The target is a DUF1376 domain-containing protein from Pseudomonadota, and the sequence used here may be a single domain of it.

Target sequence: MADLPEPLTPADCDLRDFQFMPLDVSRLRDSKLVSHVPPAQCFFAVILWCASWHQIPAASLPDDDIELARLAGFGFVVKEWKKVRSGALYGWMKCSDGRLYHPVVAEKAKDAWIAK

The starting design, a 71-residue helical minibinder: SREIFEELKKKYGFENDIEALLFLLAARAVENEKEGKEESEIFKKAVKRLARRGVGFSKSFMKALEKLLNQ

The site is largely hydrophobic. At its centre, a target helix presents Pro39, Ala40, Phe43, Phe44, Val46 and Ile47. Target Leu23, Val25 and Leu28 form one flank, and Phe74, Glu80 and Lys83 the other. The binder covers this surface mainly with its second and third helices.

All structures and outcomes here are computed, so each verdict reflects a predicted interface and no laboratory measurement. Every variant makes two substitutions in the best binder so far, called the template, and is compared with it.

## Variant 1: D17L/R28F

In binder helix 2, Asp17 lies against target Leu23 and Arg28 against target Pro39. Making both hydrophobic underperforms in silico. Phe28 keeps the proline contact, but Leu17 only grazes its partner. The binder apparently gives up two water-friendly charges without gaining any packing.

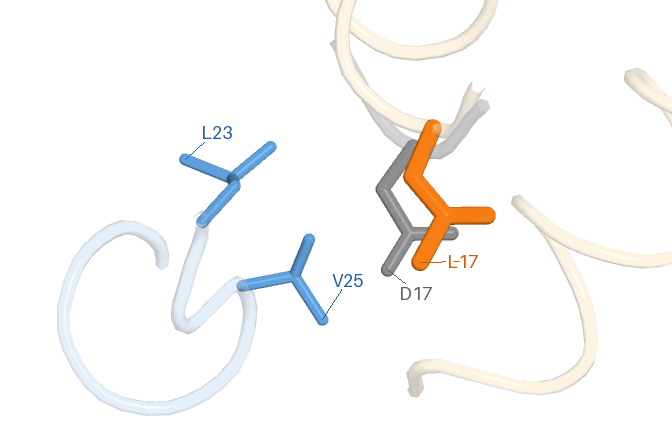
D17L near target Leu23 and Val25, with the old side chain gray, the new one orange and target residues blue. Only one of the repeated predictions is pictured each time, with dashes for its possible hydrogen bonds; the description keeps to bonds found in a majority of the models.

## Variant 2: L22Q/L65A

Binder Leu22, in helix 2, sits among target Phe43, Val46 and Ile47, while Leu65 in helix 4 just reaches target Phe43. The variant ranks worse. Gln22 hydrogen-bonds to the backbone of target Phe43, but both it and binder Leu50 lose target Ile47. One hydrogen bond may not repay the cost of burying a polar amide.

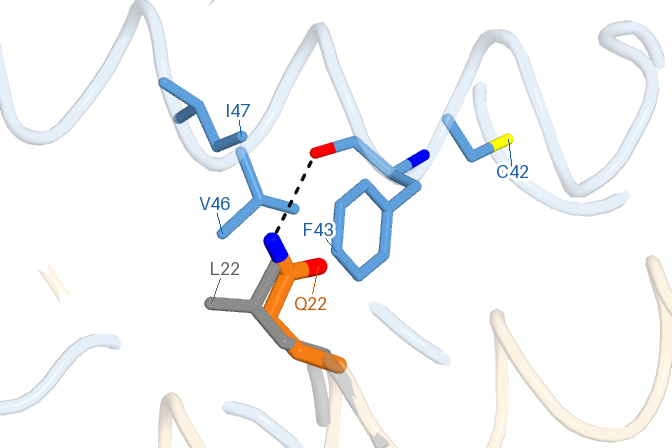
L22Q with target Cys42, Phe43, Val46 and Ile47.

## Variant 3: S1Y/F43Y

The binder's terminal Ser1 brushes target Arg29, and its own Phe43, in helix 3, rests on target Ala40, Phe43 and Phe44. With two tyrosines, the design ranks worse. Tyr1 lies along the arginine, while Tyr43 trades target Phe43 for Phe74, and binder Lys45 loses its salt bridge to target Glu80. The added hydroxyl may nudge helix 3 out of place.

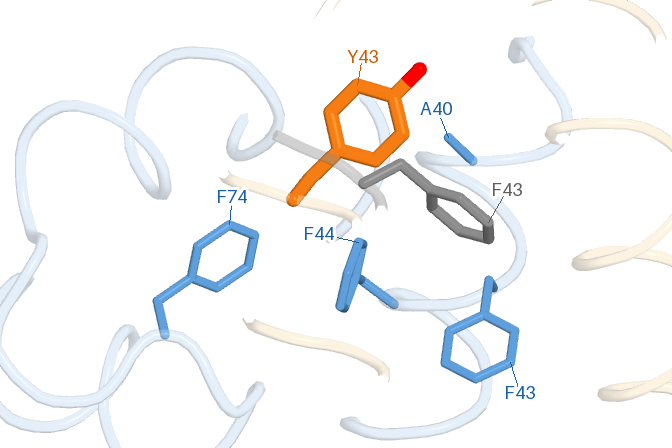
Binder F43Y beside target Ala40, Phe43, Phe44 and Phe74.

## Variant 4: K45L/R53V

On binder helix 3, Lys45 pairs with target Glu80, and Arg53 skims target Arg70. Removing both charges leaves the ranking about the same. Leu45 cannot form the salt bridge, while Val53 finds target Ile47. The loss and gain may cancel, or neither may matter much.

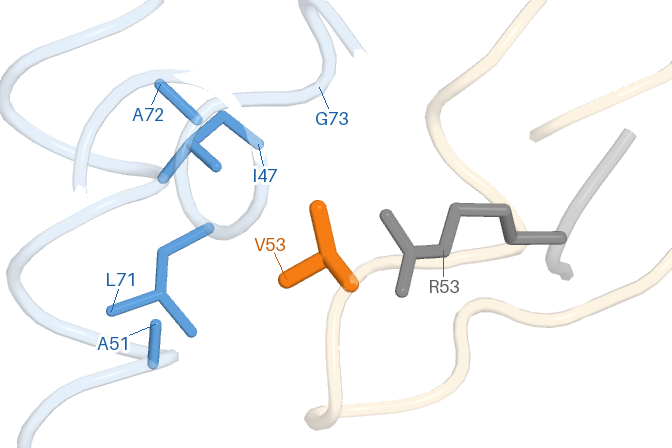
R53V, with the old binder laid onto the new pose, near target Ile47, Ala51 and Leu71.

## Variant 5: L21Y/N32T

Binder Leu21, in helix 2, touches target Leu23, Leu28 and Val46, and binder Asn32 lies at the fringe of target Pro39. This variant is roughly level with the template. Tyr21 keeps the last two of leucine's three partners, and Thr32 stays marginal, suggesting that position 21 has room for a ring but no evident need for one.

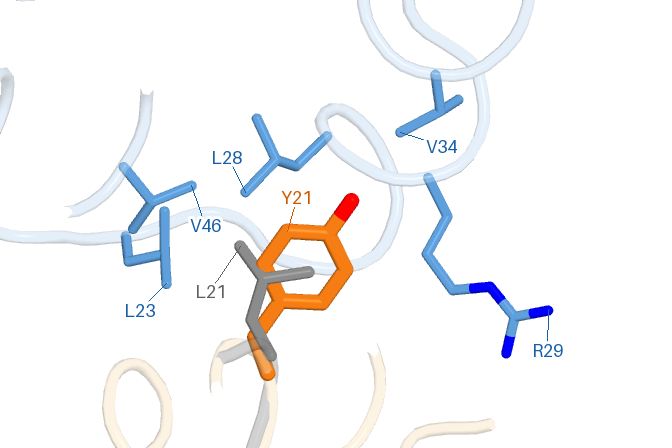
L21Y among target Leu23, Leu28, Arg29, Val34 and Val46.

## Variant 6: L21F/L22F

Phenylalanine replaces two adjacent binder leucines, Leu21 facing the target's Leu28 flank and Leu22 facing its central helix. The pair underperforms in silico. Phe21 shifts to target Val25, Leu28, Arg29 and Val34. Phe22 keeps its partners, but binder Ile18 loses target Cys50, so the combined bulk may disturb the seating of helix 2.

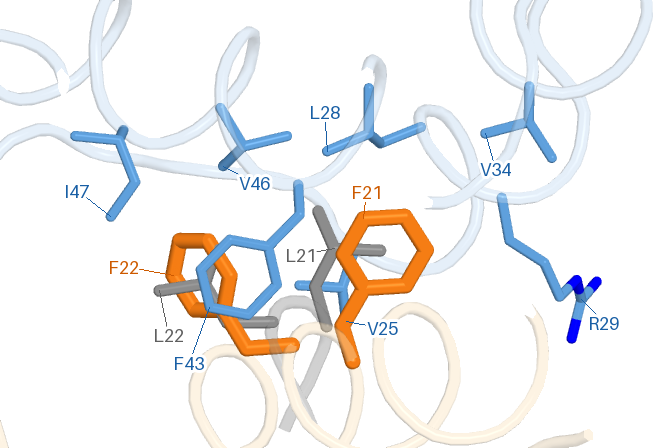
L21F/L22F with target Val25, Leu28, Phe43, Val46 and Ile47.

## Variant 7: L25K/F57L

Binder Leu25, in helix 2, covers target Cys42 and Phe43, and Phe57 reaches from a binder loop to target Ile47. The result ranks worse than the template. Lys25 adds target Val34 and Pro39, while Leu57 hardly reaches the isoleucine. A charge in nonpolar surroundings and a shortened loop side chain are both plausible costs.

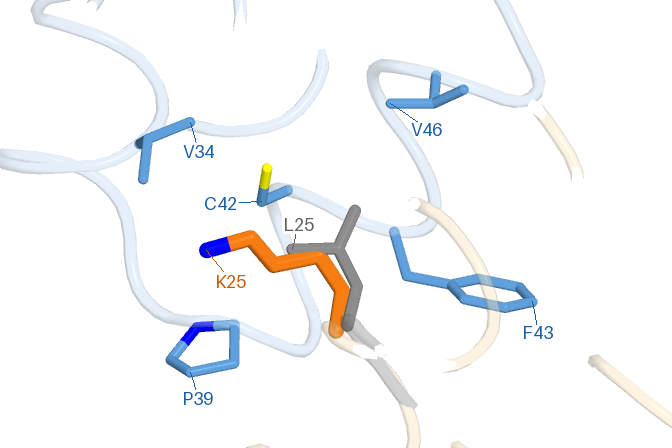
L25K near target Val34, Pro39, Cys42 and Phe43.

## Variant 8: L22M/A29E

Methionine replaces binder Leu22 against target Phe43, Val46 and Ile47, and glutamate replaces binder Ala29 against target Pro39 and Ala40. The ranking hardly moves. Met22 retains all three partners, probably because a flexible, nonpolar chain can mimic leucine. Glu29 keeps only the alanine.

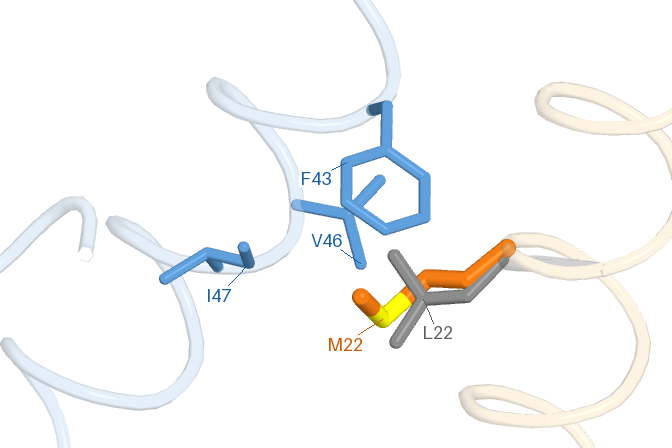
L22M against target Phe43, Val46 and Ile47.

## Variant 9: L21M/L22I

Two conservative substitutions alter the binder leucines that share target Val46. Together they underperform in silico. Met21 holds only target Leu28, whereas Ile22 keeps the same neighbours as leucine. Thinner packing at 21 could be responsible, as could isoleucine's branching next to the backbone, which restricts its fit in a helix.

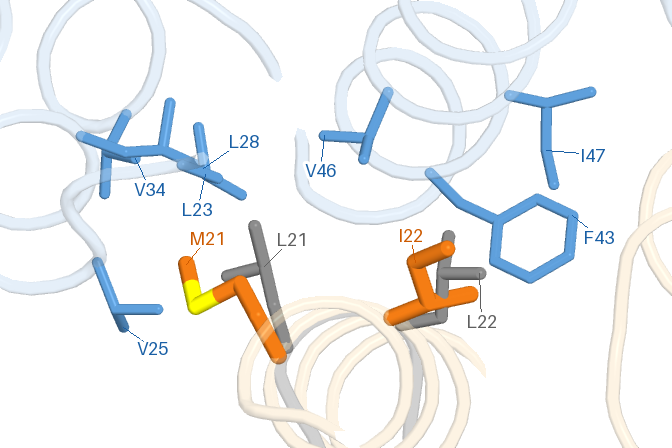
L21M/L22I with target Leu23, Leu28, Phe43, Val46 and Ile47.

## Variant 10: A46E/L50A

In binder helix 3, Ala46 meets target Phe44 and Phe74, and Leu50 meets target Ile47 and Gly73. The variant neither gains nor loses appreciably. Glu46 still touches both rings, Ala50 makes only glancing contacts, and the salt bridge from binder Lys45 disappears. The contacts do not explain why these losses are tolerated.

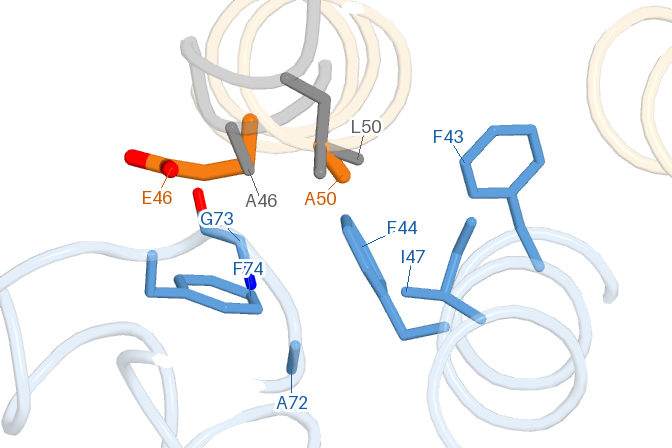
A46E/L50A beside target Phe44, Ile47, Gly73 and Phe74.

## Variant 11: L22F/R49M

Binder Leu22 sits on the target's central helix, and Arg49, in binder helix 3, lies on target Phe74 while pairing with target Glu80. This variant ranks far worse. Its placement on the target is too uncertain to read contacts from. Crowding at 22 combined with a missing salt bridge is a possible cause.

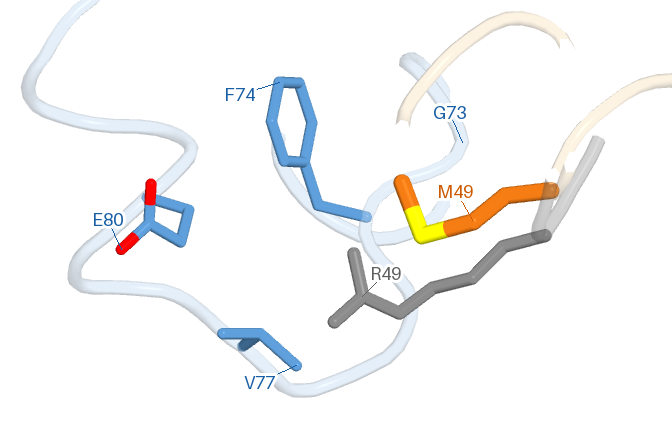
R49M with target Gly73, Phe74, Val77 and Glu80.

## Variant 12: R2F/K45R

Arg2, near the binder's amino terminus, only grazes target Val25, and binder Lys45 pairs with target Glu80. The variant outperforms the starting design in silico and becomes the template, carrying both substitutions forward. Phe2 now settles on the valine, and Arg45 preserves the salt bridge. Added hydrophobic cover is a plausible reason, though arginine's broader charged group may also contribute.

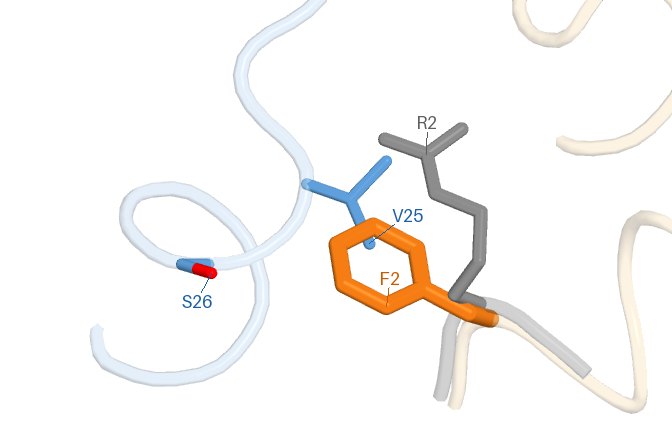
R2F near target Val25 and Ser26.

## Variant 13: A29V/A51I

Binder Ala29, in helix 2, touches target Pro39 and Ala40, while Ala51 in helix 3 has no lasting target contact. Enlarging both ranks better, and both substitutions join the template.

Val29 keeps the same partners. Nearby, binder Leu25 gains target Pro39 and binder Glu39 gains target Ala40, although binder Leu21 and Leu50 lose target Leu23 and Phe43 respectively. Valine may fill this end of the interface more snugly. Ile51 remains off the target but could act through the binder's own fold.

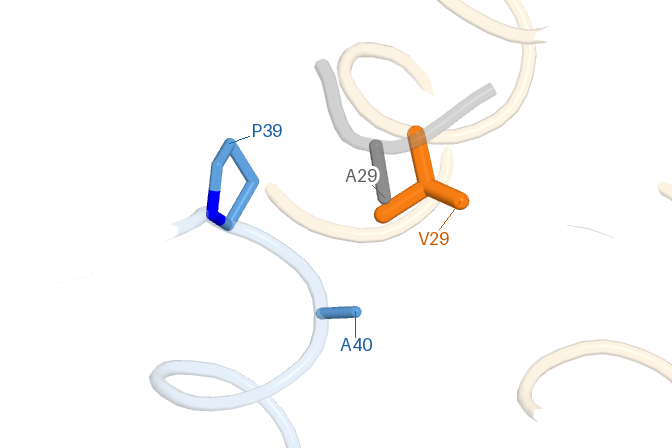
A29V against target Pro39 and Ala40.

## Variant 14: E6D/V55F

Neither Glu6 in binder helix 1 nor Val55 in a binder loop touches the target consistently. The variant ranks about level with the template. Asp6 stays clear, and Phe55 reaches target Ile47 as binder Phe57 leaves it. One ring seems simply to take over the other's job.

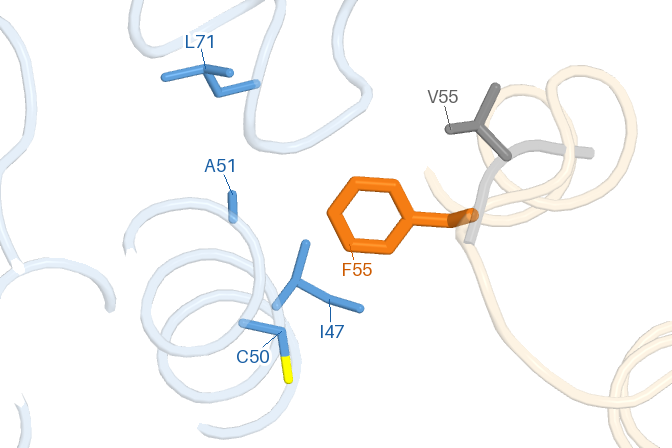
V55F near target Ile47, Cys50, Ala51 and Leu71.

## Variant 15: L22I/F57V

Binder Leu22 and Phe57 both touch target Ile47, and both become beta-branched residues. The design underperforms in silico. Ile22 keeps its three partners, but Val57 falls away from the target, and binder Arg49 loses its salt bridge. Isoleucine at 22 and a smaller residue at 57 have each appeared in an earlier setback, so either could contribute.

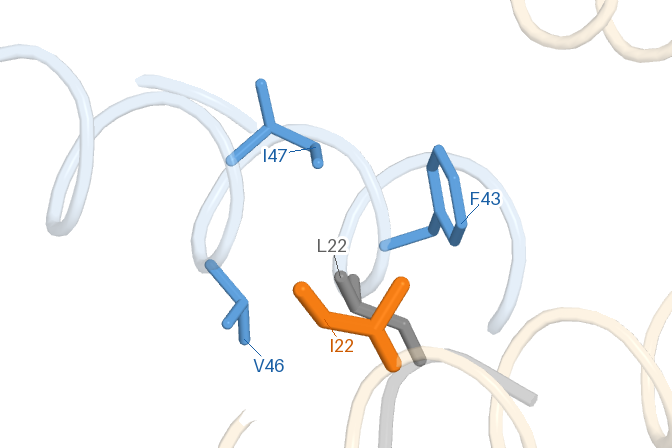
L22I with target Phe43, Val46 and Ile47.

## Variant 16: E6D/E15K

Binder Glu6, in helix 1, and Glu15, in the following loop, have no stable partners on the target. Changing them makes little difference to the ranking. Asp6 remains uninvolved, and Lys15 lies against target Phe20, a peripheral contact that may be too exposed to add much.

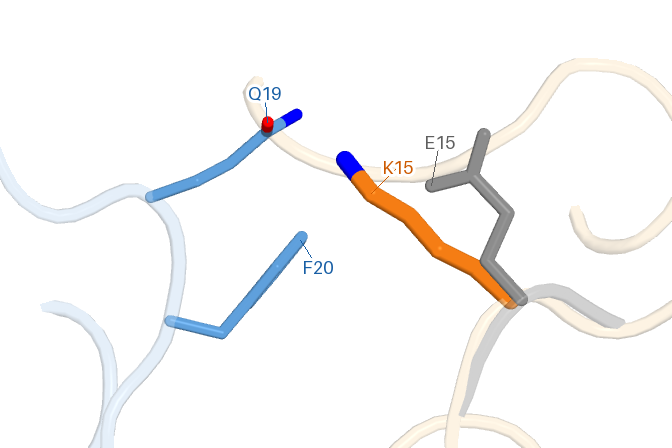
E15K beside target Gln19 and Phe20.

## Variant 17: F5L/E15K

The same loop substitution now accompanies a change at binder Phe5, which rests on target Val25 from helix 1. The result is comparable to the template. Leu5 keeps that contact and Lys15 again finds target Phe20, suggesting that position 5 does not need to be aromatic.

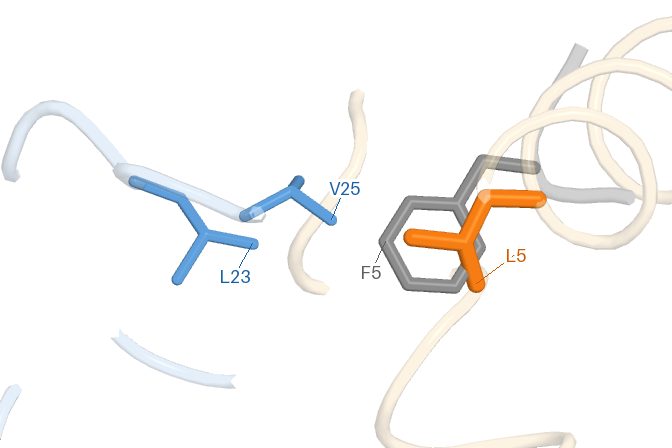
F5L near target Leu23 and Val25.

## Variant 18: E39I/F43I

In binder helix 3, Glu39 touches target Ala40, and Phe43 spans target Ala40, Phe43 and Phe44. Two isoleucines here rank worse. Ile39 leaves the target, Ile43 misses target Phe43, and binder Arg49 no longer pairs with target Glu80. Tyrosine at 43 loses the same ring contact, which suggests that phenylalanine's particular shape matters.

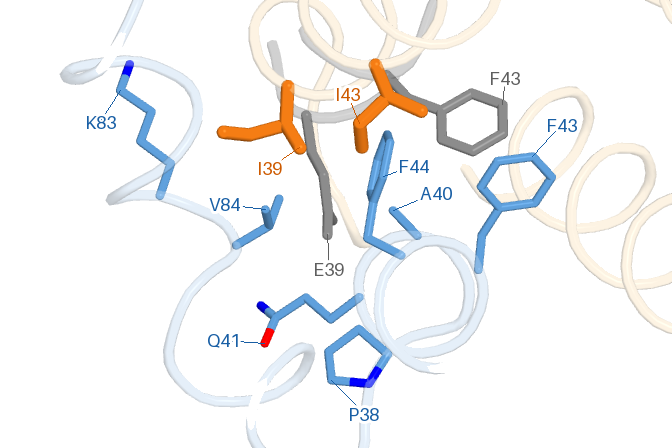
E39I/F43I with target Pro38, Ala40, Gln41, Phe43 and Phe44.

## What the predictions favor

The best design overall is variant 13, which carries R2F/A29V/K45R/A51I. It ranks far better than the starting design, and its interface is predicted with confidence.

Final sequence: SFEIFEELKKKYGFENDIEALLFLLAARVVENEKEGKEESEIFKRAVKRLIRRGVGFSKSFMKALEKLLNQ

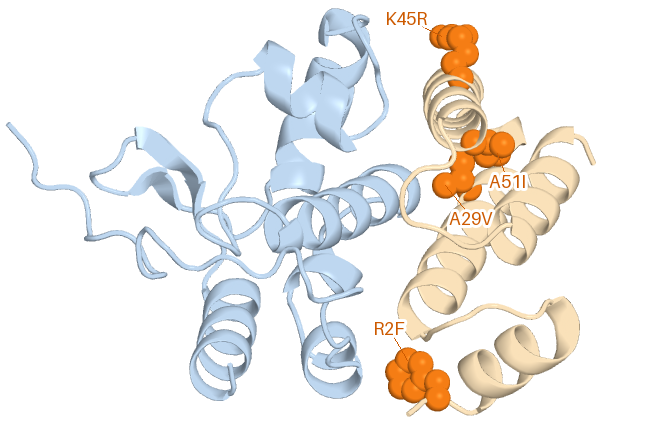
The final complex, with the target pale blue, the binder pale orange and side chains that differ from the start as orange spheres.

Because the substitutions come in pairs, lessons about single positions are inferences. The predictions favor a closely fitted nonpolar centre, with binder Leu22, Leu25 and Phe43 gathered around target Phe43, supported by binder Ile18, Leu21, Ala26 and Val47. Position 22 appears to suit leucine or flexible methionine, and a large loop residue such as binder Phe57 helps cover target Ile47.

Around that centre, the predictions favor binder Phe2 over target Val25 together with Arg45, which joins Arg49 in pairing with target Glu80. They also favor Val29 against target Pro39 and Ala40, accompanied by Ile51. Binder positions 5, 15, 46, 50 and 55 look more forgiving.

The changes to avoid, by these predictions, are glutamine, phenylalanine or isoleucine at binder position 22, lysine at 25, tyrosine or isoleucine at 43, and shorter side chains at 57. Making both 17 and 28 hydrophobic is also disfavored, and removing Arg49 looks risky. The modelled target rewards modest additions at the rim that leave the central fit intact.